Researcher: The target is the YozE SAM-like fold from Sphingomonadaceae: MMANVADQSTAVDEAFGTWLVKQDGRGGLIGNLATALKADRTFPRAADPEGVRKFMGDRRAGGDDWEALEDAELEWRCY

The starting antibody Fv is: VH: QVQLVQSGAEVKKPGASVKVSCKAFGYTFTDYLIHWVRQAPGQGLEWVGWIDPENGDTNYAQKFQGRVTMTRDTSISTAYMELSRLRSDDTAVYYCARSTADNFMLDIWGQGTMVTVSS VL: DIQMTQSPSSVSASVGDRVTIACRASESVGYNLNWYQQRPGKAPQLLIYAVTFVESGVPSRFSGSGSGTDFTLTINSLQPEDFATYYCQQSKSGRLTFGGGTKLEIK

The predicted pose of the binder on its target:
């Protein structure tokens, strides 16, 4: 998914999935989620937030991961 | 098919112990926690504790600490709950159920084992 | 431990009604909240997990909402088979706790 599909963001250059897996070193809930997603070779790194939500839903992600995703999307949109 | 199958009903006297078994089918037994949840007649659900079959670690509700022991035998994919020093208010259906360690949702439940404690 | 309070303890409603059941946690659980349905004489079954995600095979008339401490289960068009007791459960802590249950009677 190219950055130009982030329809509610200003000039976002990086796909959400690609940005998210780079957060693996930061700690906290976002860091934990990023670490898990980075380790999963099937994770769609080019995905927008909806694509990541679908991936996580298909894997029955827990409440901490959903909280992390909500916060991560907010950060990515302001990046 | 993924399922948990429990041992049959038990009738016990006060002061005795009971050991209920829960055998797992259709999945890798050591990948999931096994929880025990009880329900007294006409009452709600009460969590008793869990065991991690991979390493034998347990976590018990404070109410049952000192009276409950959870064990497993990985060679037969079976978890056990033993409750000692039984009293009449331990009369309940005892369920086993599974979750992952990072997500405590109970997605598969056993059929329940009725334990009756009467004098 | 995190206490879970359900209300009402019972509700009587007609087929086709919209029913809501409330669950409150004594401290924030974020999105770590599950709902179970228990039909008479049967084991509980997972209905909804992580507040809003409906388990496979559960009818679309069931939905969940909320976050933090206040949560709601909604049944939009009550059917006869929805006669059951419903329980919320927090999944934030490895020391699980359930709400006291809400018995739904059809009529």

Modeller: Every structure and binding outcome here is computed, not measured.

Researcher: Numbering each chain sequentially, with H: and L: marking the antibody's heavy and light chains, is L:Glu55→Lys a help, a hindrance, or neither?

Modeller: A large predicted hindrance. L:Glu55 forms a salt bridge with target Arg60, and with lysine the binder cannot be placed reliably. Facing that arginine with another positive charge probably turns attraction into repulsion.

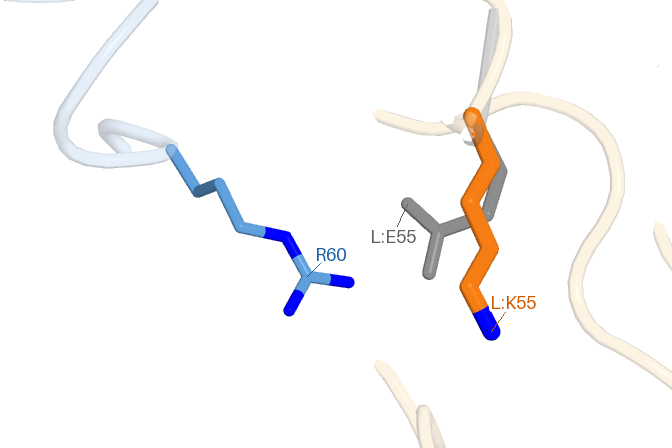
L:Glu55→Lys near target Arg60, overlaid on the earlier pose, with the old side chain gray, the new one orange and the target blue. Here and below, any dashes link polar atoms that lie close in one sampled model; a bond that most other predictions lack is treated as absent in the text.

Researcher: What is the net effect of L:Gly30→Arg with L:Ser93→Asn?

Modeller: A net gain in predicted binding, making this the running best. Glycine only grazes target Glu67, whereas arginine lies against it and forms salt bridges with target Glu67, Glu70 and Asp71. Position L:93 makes no lasting contact either way, so matching this acidic helix is the likely benefit, though the mutations are not separated. H:Asp102 also comes near the like-charged target Asp65.

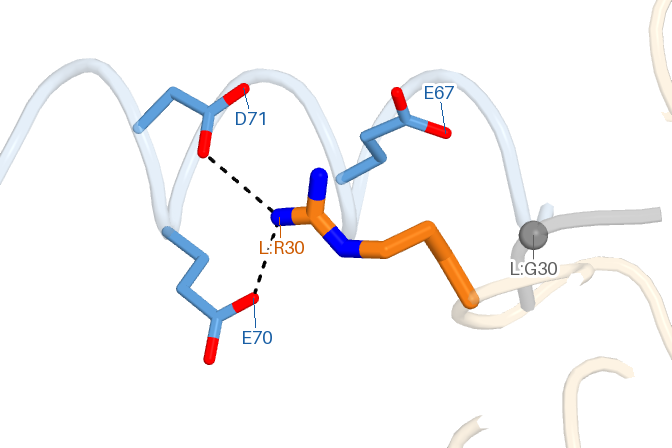
L:Gly30→Arg with target Glu67, Glu70 and Asp71.

Researcher: Evaluate L:Phe53→Thr against the running best.

Modeller: It is expected to underperform badly. The phenylalanine ring rests against target Trp66, while threonine holds no steady contact. It is probably too short and polar to cover the indole.

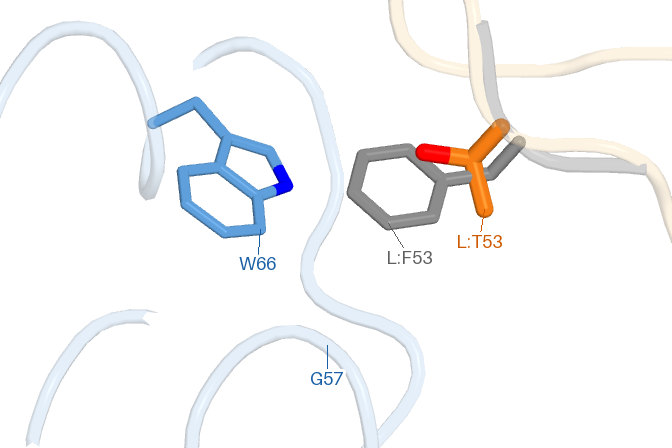
L:Phe53→Thr with target Gly57 and Trp66.

Researcher: Does H:Asp102→Asn with L:Asn32→Tyr improve binding?

Modeller: No, predicted binding is far worse, with no dependable pose. L:Asn32 fits against target Gly63 and hydrogen-bonds to target Asp64, including its backbone. Tyrosine may be too bulky there, outweighing any relief from neutralizing H:Asp102 near target Asp65, but either mutation could be responsible.

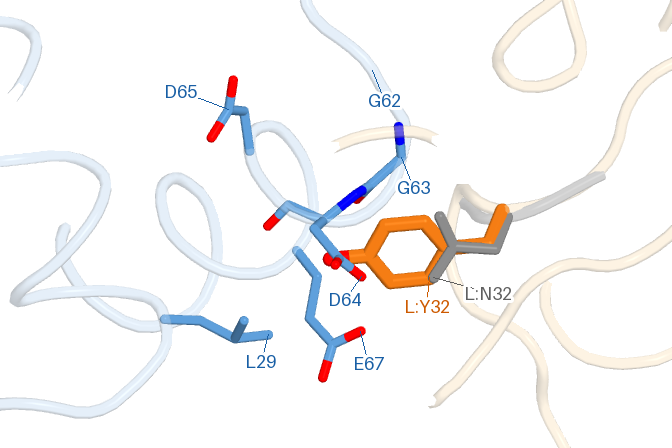
L:Asn32→Tyr overlaid on the earlier pose, near target Gly63, Asp64 and Asp65.

Researcher: Following H:Asn103→Met, how does the binder compare with the running best?

Modeller: It is predicted to bind far worse. Asparagine sits against target Gly62, and the methionine candidate has no convincing placement. A longer, hydrophobic side chain may crowd this target loop.

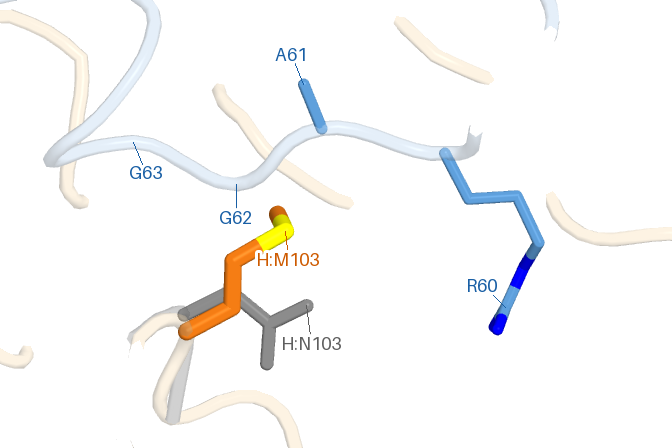
H:Asn103→Met overlaid on the earlier pose, beside target Arg60 through Gly63.

Researcher: Should I prioritize H:Ala101→Ser with H:Phe104→Asp?

Modeller: Yes, predicted binding rises, and both join the running best. Neither residue at H:101 engages the target steadily, and H:104 goes from brushing target Asp64 to brushing target Gly63. These contacts explain little. Elsewhere, L:Lys92 gains a salt bridge with target Glu67, so the benefit may be indirect.

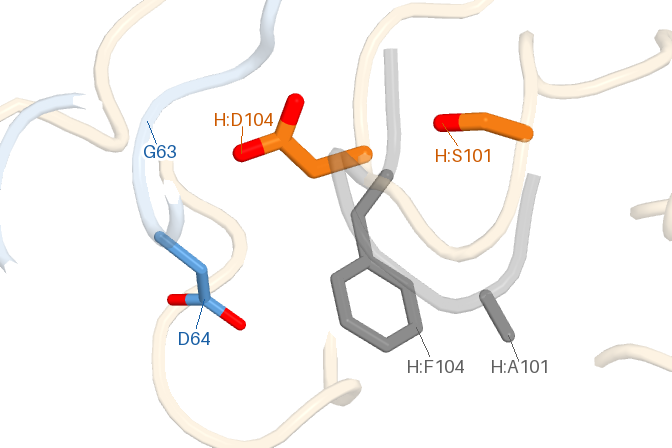
H:Ala101→Ser and H:Phe104→Asp with target Gly63 and Asp64.

Researcher: What is your verdict on L:Arg30→Gln with L:Phe53→Tyr?

Modeller: A major hindrance in the predictions, leaving the pose uncertain. Neutral glutamine cannot reproduce arginine's salt bridges to target Glu67, Glu70 and Asp71, a plausible cost. Tyrosine adds a hydroxyl to the ring that meets target Trp66, and its share of the loss is unknown.

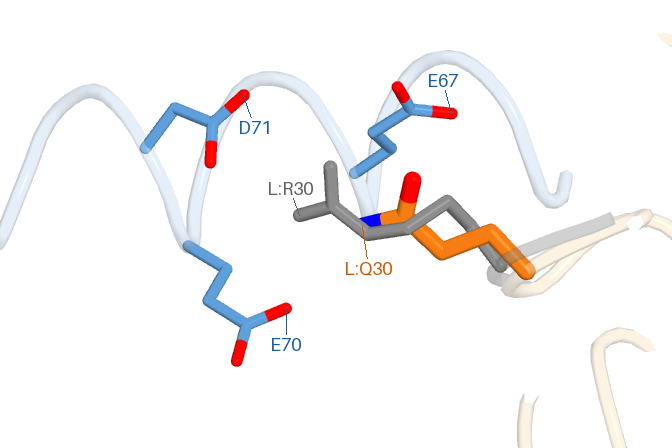
L:Arg30→Gln with target Glu67, Glu70 and Asp71.

Researcher: What is the net effect of H:Asn103→Leu with H:Asp104→Tyr?

Modeller: A large loss in computed binding, without a reliable pose. In the running best, H:Asn103 has no stable contact and H:Asp104 only skims target Gly63, so lost contacts hardly account for it. Larger residues might crowd the target or reshape CDR-H3.

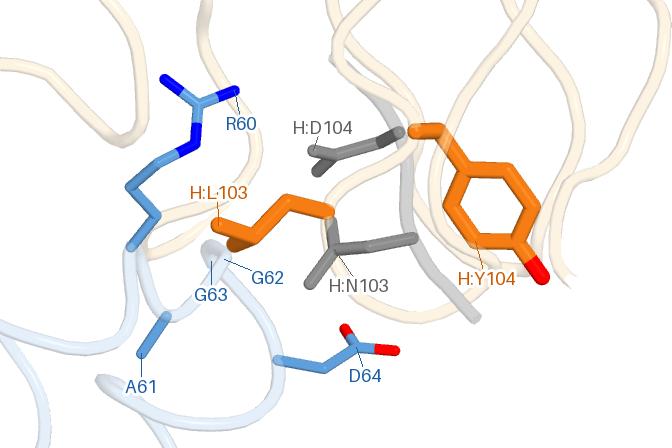
H:Asn103→Leu and H:Asp104→Tyr overlaid on the earlier pose, beside target Arg60 through Asp64.

Researcher: How do you rate H:Asp104→Asn with L:Tyr31→Lys?

Modeller: It is predicted to fall far short of the running best. Lysine keeps tyrosine's packing against target Gly63, Trp66, Glu67 and Glu70, and replaces the hydrogen bond to Glu70 with a salt bridge. However, L:Arg30 loses its salt bridges, perhaps because the neighboring positive charges compete, and H:104 loses its faint touch on target Gly63. New contacts from H:Asn103 and H:Met105 to target Arg60 apparently do not compensate.

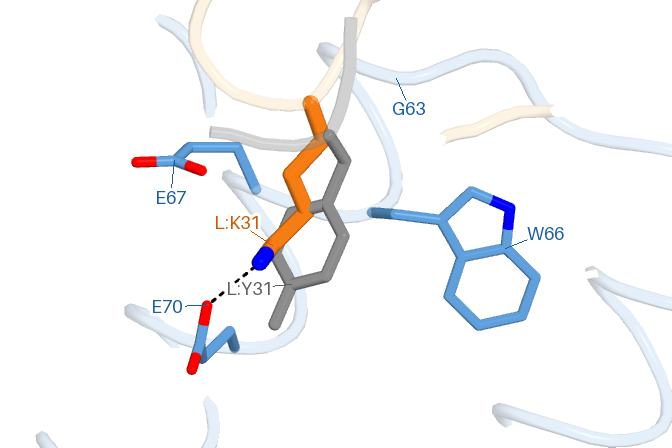
L:Tyr31→Lys with target Gly63, Trp66, Glu67 and Glu70.

Researcher: Does H:Asn103→Gly improve binding?

Modeller: Yes, modelled binding improves, and this becomes the running best. Neither residue holds a steady target contact, so the contacts do not explain it. Given the poor methionine and leucine candidates, I infer that this position benefits from minimal bulk or greater backbone freedom.

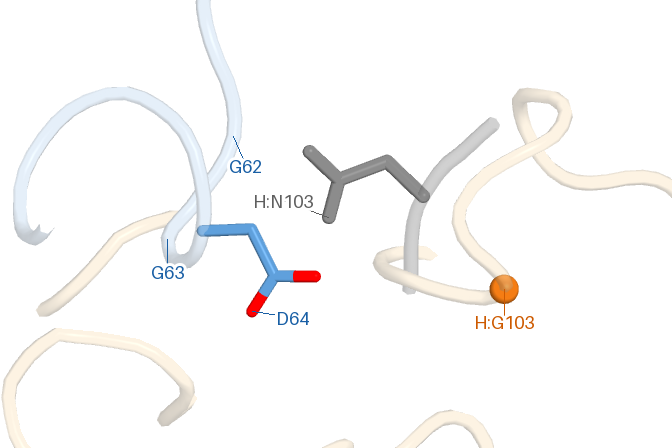
H:Asn103→Gly with target Gly62, Gly63 and Asp64.

Researcher: Following H:Met105→Glu and L:Lys92→Tyr, how does the candidate compare?

Modeller: It is expected to bind far worse, and its placement is unresolved. Methionine lightly touches target Arg60, Ala61 and Gly62, where glutamate might pay for shedding water despite the nearby arginine. Tyrosine cannot keep L:Lys92's salt bridge to target Glu67. Either change could matter.

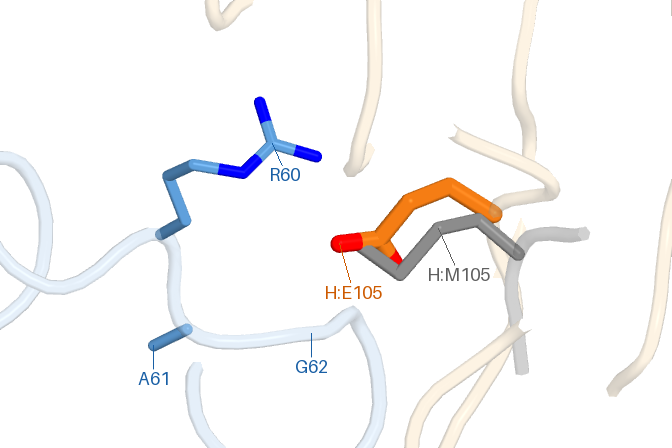
H:Met105→Glu with target Arg60, Ala61 and Gly62.

Researcher: Should I prioritize L:Asn32→His with L:Tyr49→Trp?

Modeller: No, predicted binding falls sharply. Histidine still hydrogen-bonds to target Asp64 but loses asparagine's bond to its backbone. Tryptophan, like the framework tyrosine it replaces, leans on target Arg60. Despite some new packing nearby, L:Lys92 loses its salt bridge to target Glu67, suggesting that the larger side chains disturb a close fit.

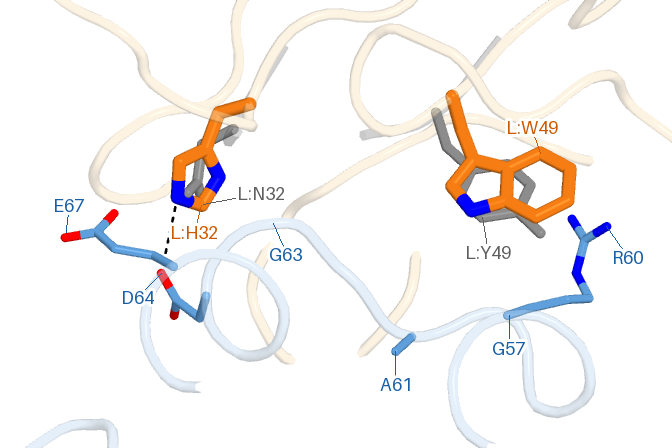
L:Asn32→His and L:Tyr49→Trp with target Arg60, Gly63, Asp64 and Glu67.

Researcher: Is H:Asp104→Leu with L:Arg30→Phe a help, a hindrance, or neither?

Modeller: A severe predicted hindrance. Phenylalanine lies against target Trp66, Glu67 and Glu70 but cannot form arginine's salt bridges. H:Asp104 now hydrogen-bonds to the backbone of target Gly63 in the running best, and leucine gives that up. The pose shifts, and H:Asp107 loses its salt bridge with target Arg60. Nonpolar contact seems a poor substitute for these polar pairings.

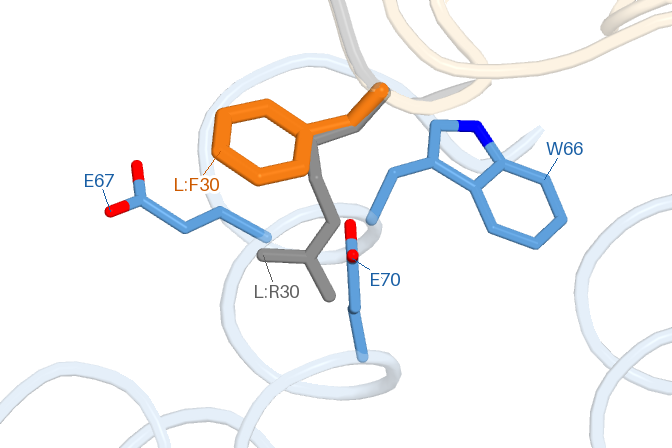
L:Arg30→Phe with target Trp66, Glu67 and Glu70, the old binder overlaid on the new pose.

Researcher: What is the net effect of H:Asp102→Glu with H:Asp104→Leu?

Modeller: A net loss in predicted binding. Glutamate reaches far enough to touch target Asp65, but still pairs negative with negative. Leucine again forfeits the backbone hydrogen bond to target Gly63. Both may contribute, even though H:Met105 gains packing against target Arg60.

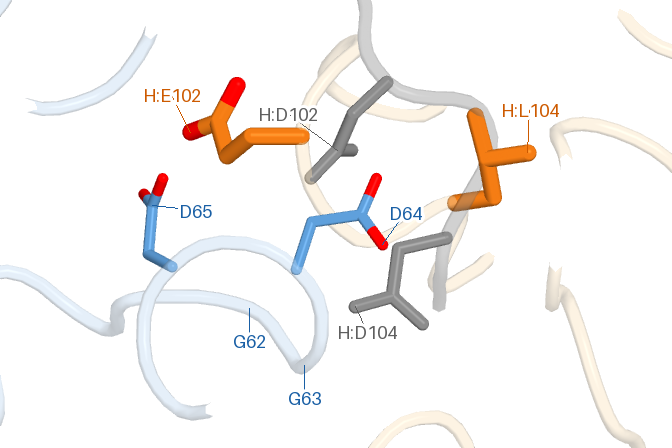
H:Asp102→Glu and H:Asp104→Leu beside target Gly62 through Asp65.

Researcher: Evaluate L:Asn32→Pro with L:Lys92→Ser.

Modeller: It is expected to underperform by a wide margin. Proline meets target Trp66 but lacks asparagine's hydrogen bonds to target Asp64, and serine drops the salt bridge to target Glu67. L:Arg30 also loses its bridge to target Glu70, and L:Tyr31 its packing on target Trp66. New hydrogen bonds from H:Asp102 to the target backbone at Gly63 and Asp64 appear insufficient.

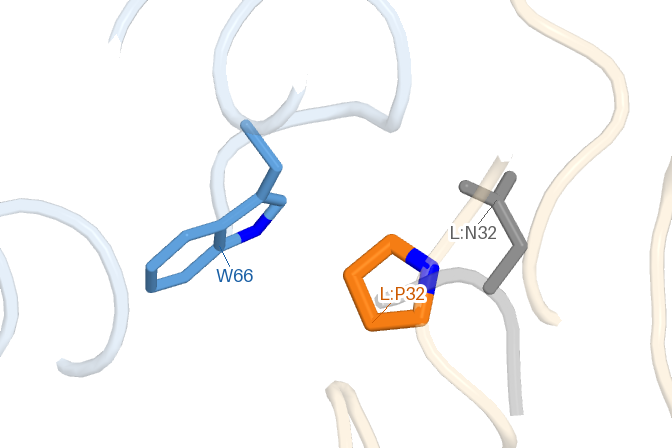
L:Asn32→Pro with target Trp66, the old binder overlaid on the new pose.

Researcher: Does L:Arg30→Lys with L:Ala50→Leu improve binding?

Modeller: No, computed binding is much worse, and no trustworthy pose emerges. Lysine keeps the charge but may not span target Glu67, Glu70 and Asp71 as arginine's broad guanidinium does. Alanine just reaches target Ala61, Gly62, Gly63 and Trp66, so leucine may lack room. The effects cannot be separated.

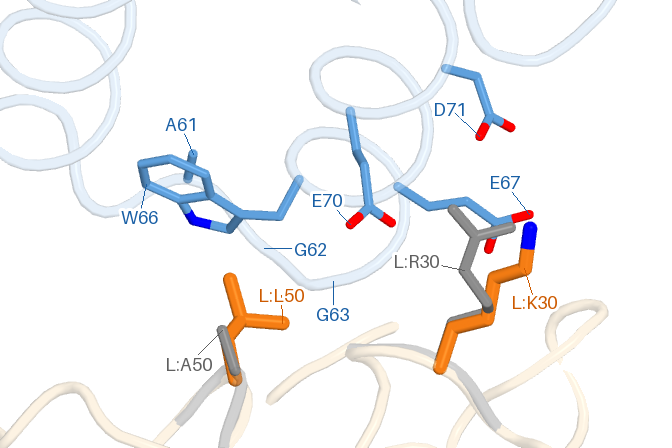
L:Arg30→Lys and L:Ala50→Leu overlaid on the earlier pose, near target Gly62, Trp66, Glu67, Glu70 and Asp71.

Researcher: Which candidate is best overall?

Modeller: The one carrying H:Ala101→Ser, H:Asn103→Gly, H:Phe104→Asp, L:Gly30→Arg and L:Ser93→Asn. It is predicted to bind far better than the start, with moderate confidence in its interface.

Its sequence is: VH: QVQLVQSGAEVKKPGASVKVSCKAFGYTFTDYLIHWVRQAPGQGLEWVGWIDPENGDTNYAQKFQGRVTMTRDTSISTAYMELSRLRSDDTAVYYCARSTSDGDMLDIWGQGTMVTVSS VL: DIQMTQSPSSVSASVGDRVTIACRASESVRYNLNWYQQRPGKAPQLLIYAVTFVESGVPSRFSGSGSGTDFTLTINSLQPEDFATYYCQQSKNGRLTFGGGTKLEIK

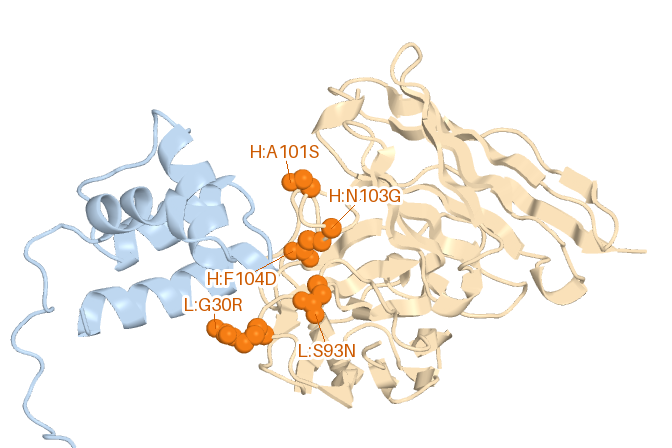
The final complex, with the target pale blue, the binder pale orange and side chains that differ from the start as orange spheres.

Researcher: What does this target want from a binder?

Modeller: The predictions favor complementary charges: L:Arg30 facing target Glu67, Glu70 and Asp71, L:Lys92 facing target Glu67, and L:Glu55 and H:Asp107 around target Arg60. They favor aromatic packing, with L:Tyr31 and L:Phe53 against target Trp66 and L:Tyr49 against target Arg60. Near target Gly63 and Asp64, they prefer compact residues: L:Asn32 and H:Asp104 to hydrogen-bond with the backbone, and glycine at H:103.

They argue most directly against reversing the charge at L:55, replacing the ring at L:53 with a small polar group, or adding hydrophobic bulk at H:103. Paired mutations suggest, less certainly, avoiding replacements for L:Arg30, L:Asn32, L:Lys92 or H:Asp104, extra bulk at L:50, and another positive charge at L:31.